A nanobody against a bacterial DOPA 4,5-dioxygenase-related protein

The starting design is a nanobody of 119 residues that sets all three of its binding loops, CDR1 to CDR3, against a bacterial DOPA 4,5-dioxygenase-related protein, covering a patch of strands and the adjoining loops. All structures and binding effects described here are computed, not measured, and may be mistaken.

Target sequence: MIKADDTPASVRPSAEKGTPTSMQDIHGYHAHIYFNAQTLDQARALCEAATEKFAVQMGRVHQKLVGPHPDWSCQLAFGHELLADVTLWLALNRDGLVVFLHPLTGNELRDHTDHAIWMGEVRPLDLSALTC

Starting nanobody: QWQLVESGGGLVQAGGSLRLSCTASGFLIRINDIGWYRQTAGNEREWVAFIKTSGRTDYADSVKGRFTISRDNAKNTVYLQMNSLKPEDTAVYYCATVDLDDDGAPQYWGQGTPVTVSS

Computed backbone of the complex, before any changes:
């Protein structure tokens, strides 16, 4: 069995000091497509097109704020083999929608901060959902 | 095609143990948050445990210390080890992908595996 606790201690200095992240720690990726009531149909169409073109998993089209996200959002989930294609396709087709892409490692907080990739603009996340 | 298939259920005496498996095909366990749920004759489906993509786990109070959720990414499988089983653990057990950002709402369910704990 893998060591029981992948989560670093919540103590600020010890967590940063003891946990260098490598590419081997990456299990996959989430890309969050951000939108609002005016861009809902556009975002849904983008995510559905992604599932038609790639073997990505599409989450719910949230018409409310969920998790750390500052806007309505829809999640795409995928493995490393799709990273280059999905990232480039989103960059070329997002058409003004903000995209928040991050890897999945054992450290959710860092995945949403130090490891974040933004397309369009950087948006403020509610990190309090991630500190537990 | 997406499938979640539970297995490992059966009849067991009180105090005994079972290990349930939830195997995915068509998608990757490691990029999903996964939960176990159970449904008793009382018609309520209740949450039992989850495991996040990060590996972090949590449990319902009724099973803490007795049940352990784990996963094997190479086998695309999540497990629920159930120890010290009690008659009230009798239920059909389901795994599901869950949206933990939305109060743990289940997104896709398996078919279920029945567990009966006899006194």
């Amino acid at each position: 069995m893998i060591k029981a606790d992948d989560t670093p201690a919540s103590v600020r200095p010890s967590a940063e000091k003891g946990t260098p992240t490598s590419m081997q720690d990456i299990h996959g990726y989430h890309a969050h497509i951000y939108f609002n009531a005016q861009t809902l149909d556009q975002a849904r169409a983008l995510c559905e097109a992604a599932t038609e073109k790639f073997a990505v998993q599409m989450g719910r089209v949230h018409q409310k704020l969920v998790g750390p996200h500052p806007d309505w959002s829809c999640q795409l989930a995928f493995g490393h083999e799709l990273l280059a294609d999905v990232t480039l396709w989103l960059a070329l087709n997002r058409d003004g929608l903000v995209v928040f892409l991050h890897p999945l490692t054992g450290n959710e907080l860092r995945d949403h901060t130090d490891h974040a990739i933004w397309m369009g603009e950087v948006r403020p996340l509610d990190l309090s959902a991630l500190t537990c | 095609q997406w499938q979640l298939v539970e297995s490992g259920g059966g009849l067991v005496q009180a105090g005994g143990s079972l290990r349930l498996s939830c195997t995915a095909s068509g998608f990757l366990i490691r990029i999903n948050d996964i939960g176990w749920y159970r449904q008793t004759a009382g018609n309520e489906r209740e949450w039992v445990a989850f495991i996040k993509t990060s590996g972090r786990t949590d449990y319902a109070d009724s099973v803490k210390g007795r049940f352990t959720i784990s996963r094997d990414n190479a086998k695309n499988t999540v497990y629920l080890q159930m120890n010290s089983l009690k008659p009230e653990d009798t239920a059909v057990y389901y795994c599901a992908t869950v949206d933990l950002d939305d109060d743990g709402a289940p997104q896709y369910w398996g078919q279920g595996t029945p567990v009966t704990v006899s006194s």

Residues are numbered sequentially along each chain, without an antibody numbering scheme. In CDR1, Ile31 rests against the target's Gln57, Ala77, Phe78 and Leu104, while Arg30 hydrogen bonds to the backbone of target His27. In CDR2, Lys52 forms a salt bridge with target Glu108. CDR3 brings Asp99, Asp101 and Asp102 to a target loop bearing Arg60, His62 and Lys64. Each mutant is compared with the parent sequence, meaning the best design so far.

Changing the nanobody's Lys52 to Tyr, Asp101 to His and Pro106 to Gln is predicted to impair binding severely. In the parent sequence, these residues respectively pair with target Glu108, lie along Val66 and Gly67, and offer a backbone hydrogen bond to Arg60. Tyrosine cannot keep the salt bridge, but the mutant has no reliable modelled placement, and no single substitution can be blamed.

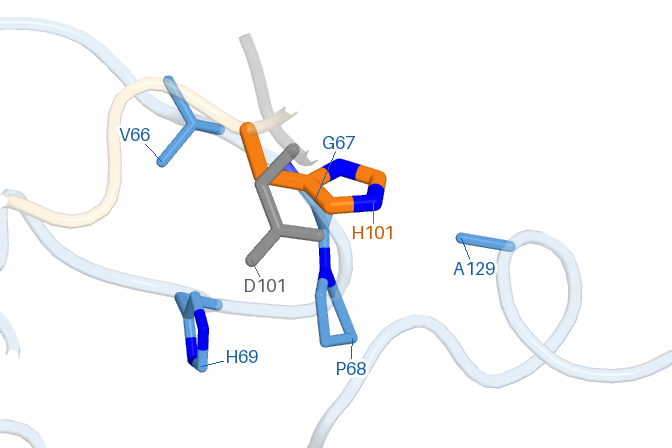
Asp101 to His, with the mutant overlaid on the parent's pose, showing the old side chain in gray, the new in orange and target residues, including Val66, Gly67 and His69, in blue. Each close-up shows one of several predicted models, with close polar atoms joined by dashes; the description keeps to bonds found in a majority of the models.

Phe27 to Ile leaves predicted binding about the same. Either side chain lies against target Gln57, so this contact seems not to need an aromatic ring. The binder's Arg56 loses its hydrogen bond to the backbone of target Cys132 without evident cost. Phe27 stays.

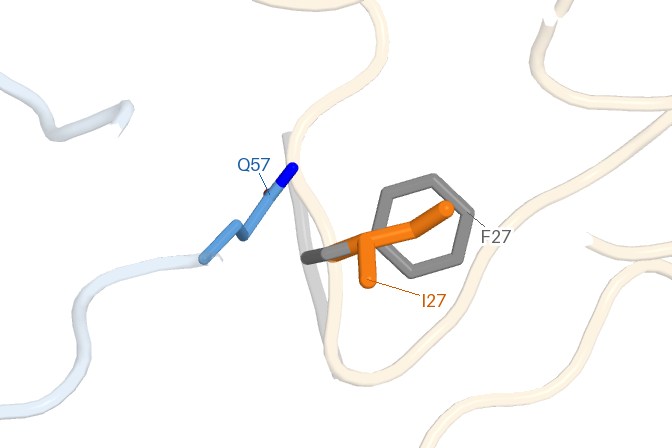
Phe27 to Ile beside target Gln57.

With Ile31 changed to Val, the nanobody is expected to be a stronger binder, and this mutant becomes the parent sequence. Valine keeps the backbone hydrogen bond to target His30 and the packing against Ala77 and Leu104, while trading Gln57 and Phe78 for Gly28. It is one carbon smaller than isoleucine but likewise branched at the beta carbon, which may let it settle more closely onto the strands.

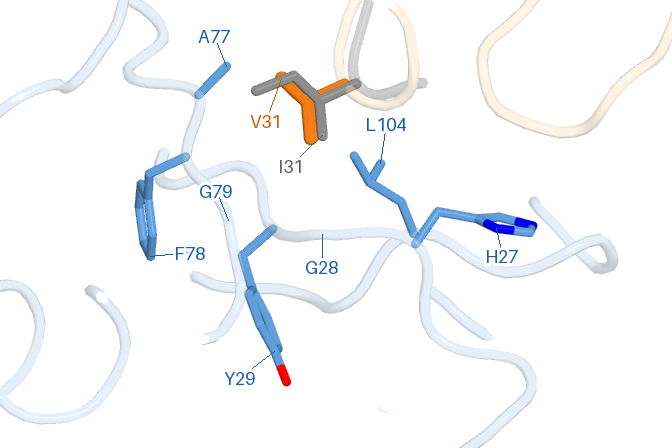
Ile31 to Val among target Gly28, Ala77, Phe78 and Leu104.

Asp102 to Asn is predicted to impair binding and is not kept. The aspartate forms salt bridges with target Arg60 and Lys64. The similarly shaped amide still touches His62 and Val66, but replaces those ion pairs with a hydrogen bond to Lys64. Negative charge therefore appears valuable beside this basic loop.

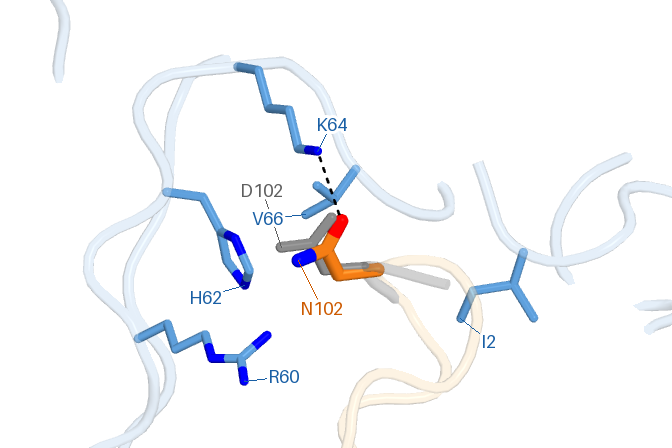
Asp102 to Asn with target Arg60, His62, Lys64 and Val66.

Changing Asp101 to Trp makes little difference to predicted binding. The large ring extends contact beyond target Val66 and Gly67 to Pro68, Ala129 and Leu130. However, the main-chain hydrogen bond with Gly67 disappears, and the binder's Asp102 loses touch with Val66. Gains and losses plausibly cancel, and Asp101 remains.

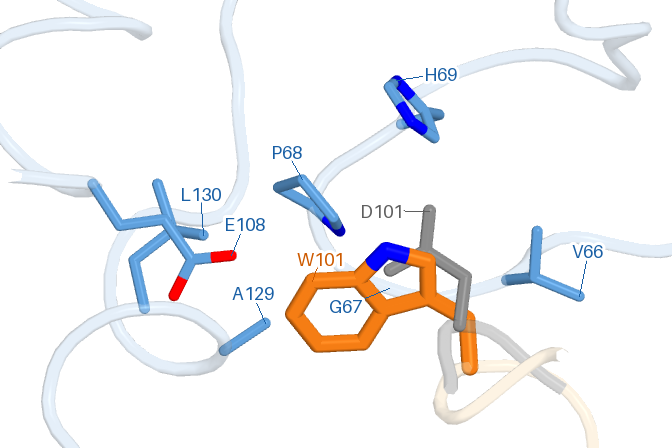
Asp101 to Trp near target Val66, Gly67, Pro68, Ala129 and Leu130.

The mutant with Val31 changed to Trp is expected to be a much weaker binder. Tryptophan retains the bond to target His30, adds one to the backbone of His27 and lies over Ala77, Phe78 and Gly79, but gives up Gly28 and Leu104. The ring is probably too large for the place valine occupies, and its new contacts do not compensate.

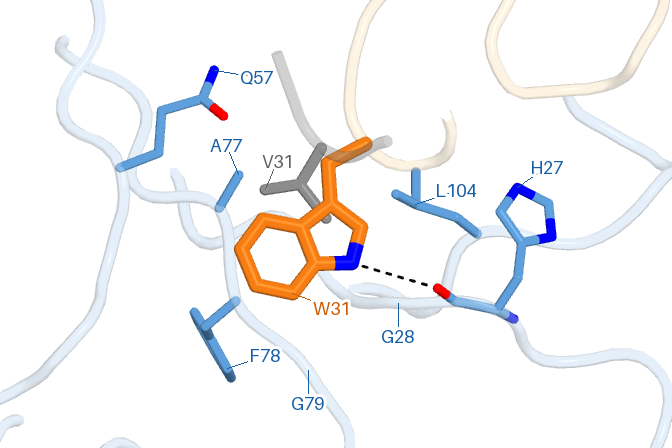
Val31 to Trp among target His27, Ala77, Phe78, Gly79 and Leu104.

Together, Val31 to Ile, Thr53 to Ile and Asp101 to Asn are predicted to impair binding. Residue 31 regains target Phe78 but loses its backbone bond to His30, residue 53 still meets Leu104, and residue 101 keeps only its packing against Gly67. Undoing the earlier valine substitution probably contributes, although the effects cannot be separated here.

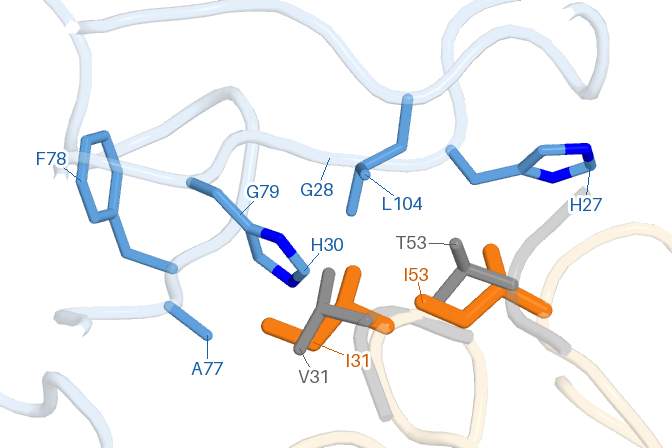
Val31 to Ile and Thr53 to Ile with target His30, Ala77, Phe78 and Leu104.

Combining Arg56 to Lys, Ala105 to Arg and Gln107 to Lys leaves predicted binding essentially unchanged, so the parent sequence stands. Residue 56 loosens its contact with target Cys132, and residue 107 still only grazes Arg60. Arg105 lies more fully against Arg60 than alanine does, but brings positive charge near both Arg60 and Lys64, and the binder's Asp102 loses its bridge to Arg60. Added packing may offset poorer electrostatics.

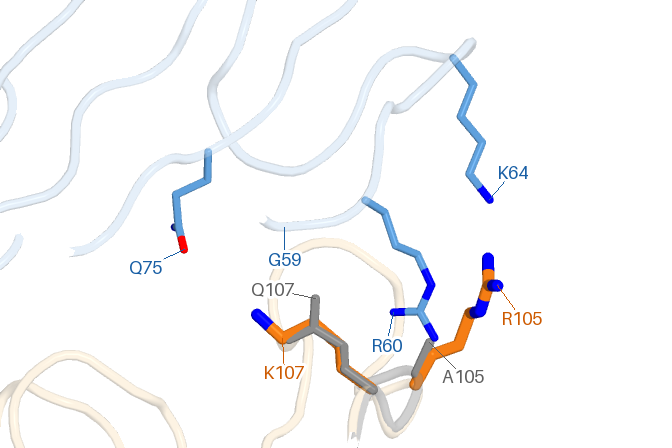
Ala105 to Arg and Gln107 to Lys near target Gly59, Arg60 and Lys64.

Val31 to Lys is predicted to impair binding greatly. The mutant cannot be placed on the target with confidence, so its contacts are unknown. A likely difficulty is that a long, charged side chain must shed water to take valine's place against the target's nonpolar Ala77 and Leu104.

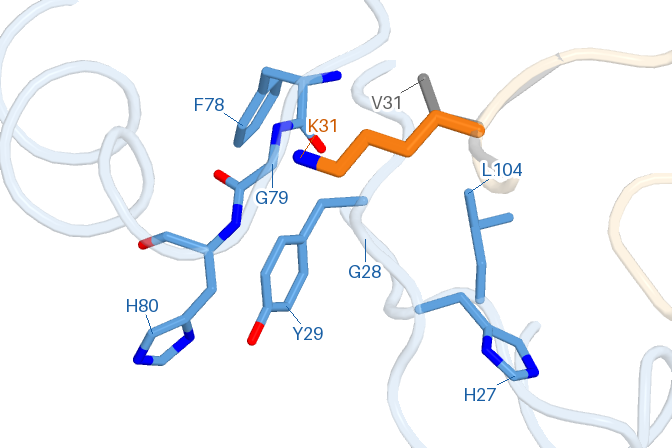
Val31 to Lys, overlaid on the parent's pose, with target Gly28, Phe78 and Leu104.

Thr97 to Arg has no appreciable effect on predicted binding and is not carried forward. Threonine just brushes target Gln57, whereas arginine reaches the backbone of Met58 and hydrogen bonds to it. That bond may only repay the cost of desolvating and ordering a flexible side chain.

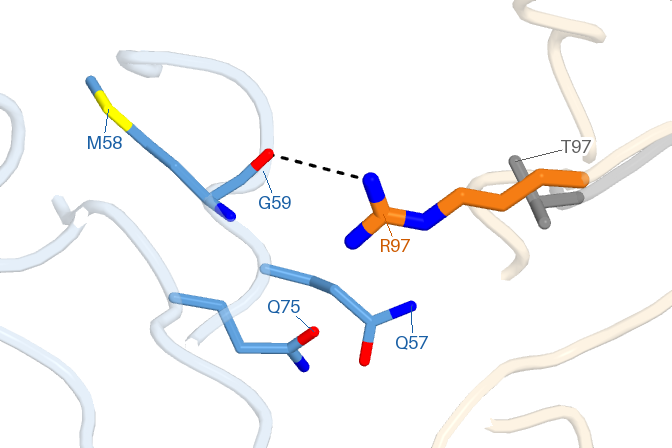
Thr97 to Arg beside target Gln57, Met58 and Gly59.

Arg30 to Ser is predicted to improve binding, and it joins Val31 in the parent sequence. Serine touches target His27 and hydrogen bonds to its backbone, just as arginine does. Elsewhere, the binder's Ser54 leaves target Gly106, and its Asp101 loses the main-chain bond with Gly67. These contacts do not explain the gain, though a short side chain may make the same bond with less loss of freedom.

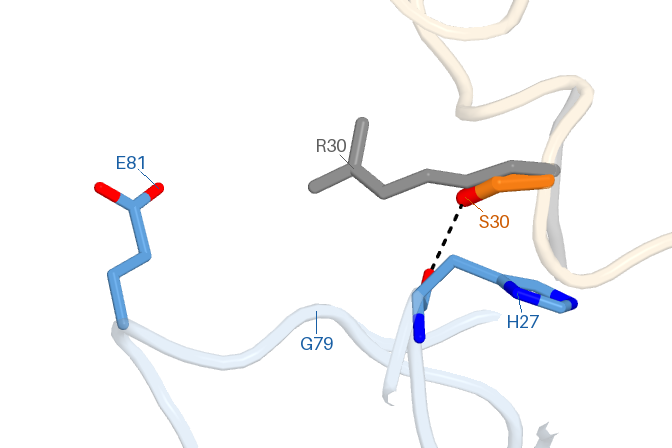
Arg30 to Ser with target His27, Gly79 and Glu81.

A mutant carrying Val31 to Asn, Asp101 to Ser and Pro106 to Asp is expected to be a far weaker binder. No dependable bound arrangement emerges to show what becomes of the parent's contacts with target Val66, Gly67 and Arg60. A polar amide would seem ill suited to valine's nonpolar site, but the other substitutions could also be responsible.

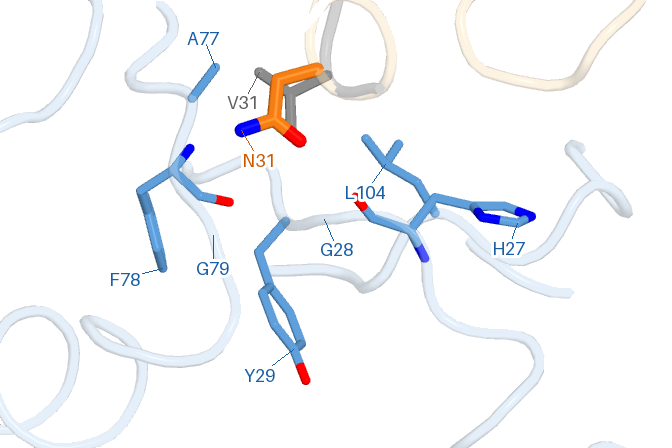
Val31 to Asn among target Gly28, Ala77, Phe78 and Leu104.

Val31 to Leu is predicted to impair binding sharply. Leucine keeps target Gly28, Ala77 and the bond to His30 and picks up Gln57 and Phe78, but loses Leu104. The binder's Asp101 regains its bond with target Gly67, without rescuing the mutant. Since isoleucine is the same size and does touch Leu104, shape seems to matter as well as bulk, with branching next to the backbone preferred.

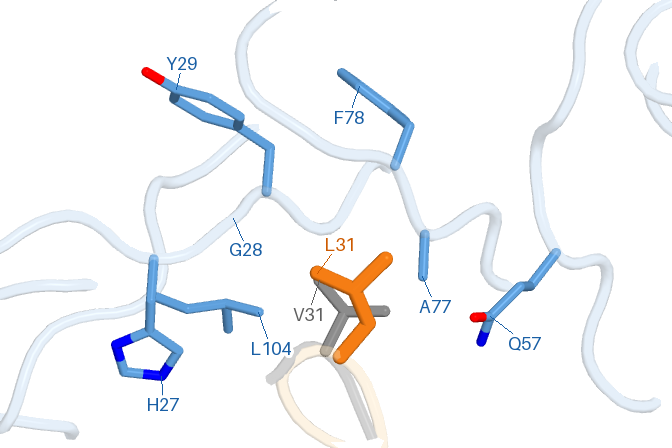
Val31 to Leu among target Gly28, Gln57, Ala77, Phe78 and Leu104.

Phe27 to Ile, now alongside Ser30 and Val31, again leaves predicted binding much as it was. Isoleucine makes only glancing contact with target Gln57, while the backbone of the binder's Leu28 gains a hydrogen bond to that residue. The exchange appears even, and phenylalanine is retained.

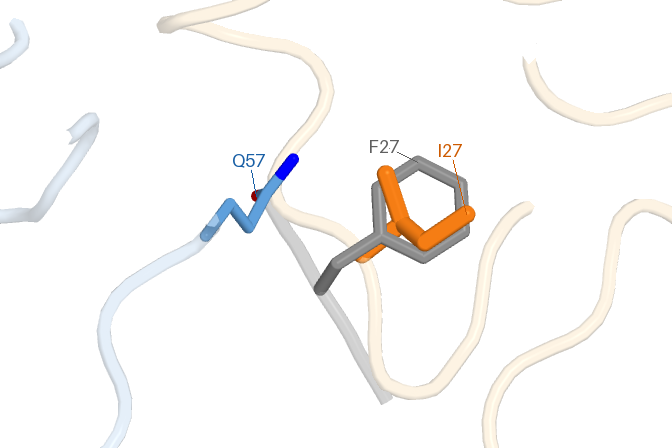
Phe27 to Ile next to target Gln57.

With Leu28 changed to Asp, the nanobody is expected to be a weaker binder. Leucine skims target Gln57, Phe78 and Gly79, whereas aspartate makes a backbone hydrogen bond to Gln57. The binder's Asp101 recovers its bond with Gly67, but its Ser30 no longer rests against His27. That loss, or a charge placed near Phe78, may outweigh the added bonds.

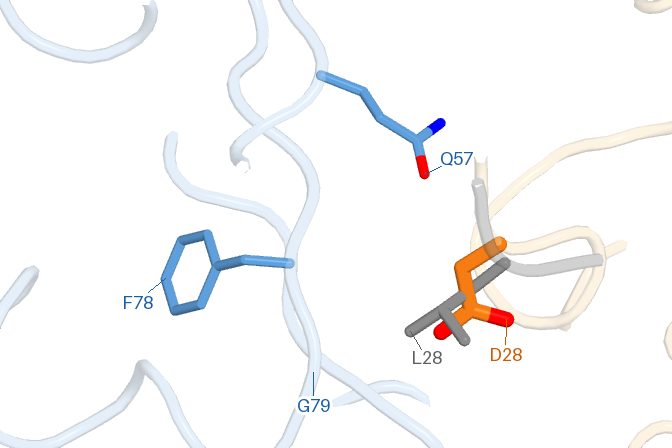
Leu28 to Asp near target Gln57, Phe78 and Gly79.

The combination of Ser30 to Leu, Val31 to Phe and Ala105 to Ser is predicted to impair binding severely. Its position on the target is too uncertain to assign contacts. Leucine lacks serine's hydroxyl beside target His27, and phenylalanine may crowd the site at Ala77 and Leu104 as tryptophan seems to, but neither effect is isolated.

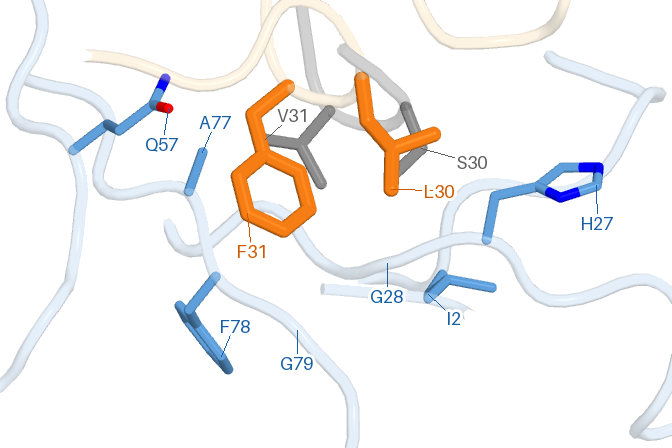
Val31 to Phe and Ser30 to Leu with target His27, Gly28, Ala77 and Phe78.

Changing Leu100 to Gly, Ala105 to Arg and Gln107 to Tyr is predicted to improve binding, and all three substitutions are kept. Where glutamine scarcely reaches target Arg60, tyrosine lies against Gly59 and Arg60 and hydrogen bonds to the latter's backbone. Arg105 also leans on Arg60 despite their like charges. Residue 100 has no lasting target contact in either form, though glycine may help the loop adjust. The binder's Asp101 gains hydrogen bonds with target Gly67 and His69, while its Asp102 loses the bridge to Arg60. Tyrosine offers a plausible explanation, but the gain belongs to the set.

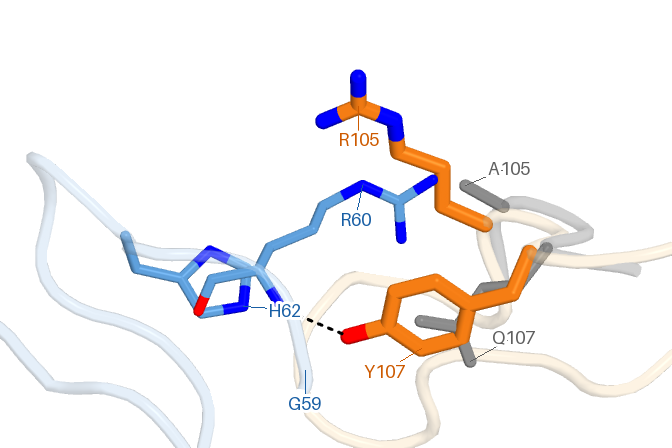
Gln107 to Tyr and Ala105 to Arg with target Gly59, Arg60 and His62.

The best design overall thus carries Arg30 to Ser, Ile31 to Val, Leu100 to Gly, Ala105 to Arg and Gln107 to Tyr. It is expected to be a much stronger binder than the starting nanobody, and its interface is modelled with confidence.

Final nanobody: QWQLVESGGGLVQAGGSLRLSCTASGFLISVNDIGWYRQTAGNEREWVAFIKTSGRTDYADSVKGRFTISRDNAKNTVYLQMNSLKPEDTAVYYCATVDGDDDGRPYYWGQGTPVTVSS

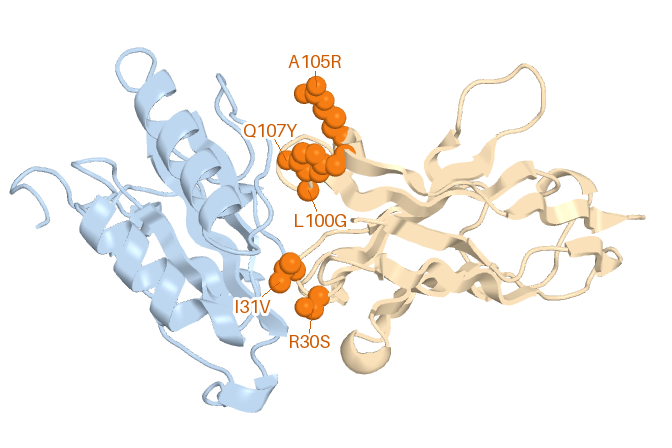
The whole final complex, with the target in pale blue, the binder in pale orange and side chains that differ from the start as orange spheres.

Against this target, the predictions favor a small, beta-branched, nonpolar residue at binder position 31, with valine the best of those tried against target Gly28, Ala77 and Leu104. Next to it, they prefer serine to arginine at position 30, facing His27. The binder's Trp2, Phe27 and Asn32 meet target Gln57, its Lys52 pairs with Glu108, and its Thr53 rests on Leu104. Of these, only Phe27 is varied alone, and isoleucine serves about equally well there.

In CDR3, the predictions favor keeping acidic residues against the target's basic loop. The evidence is clearest for Asp102, which pairs with target Lys64, while Asp99 engages Arg60 and His62 in the final model. Gly100, Arg105 and Tyr107 are favored as a group. They argue against leucine, bulky rings or lysine at position 31, aspartate at position 28 and a neutral amide at position 102, and they suggest that added contacts are worth little when they displace an existing close fit.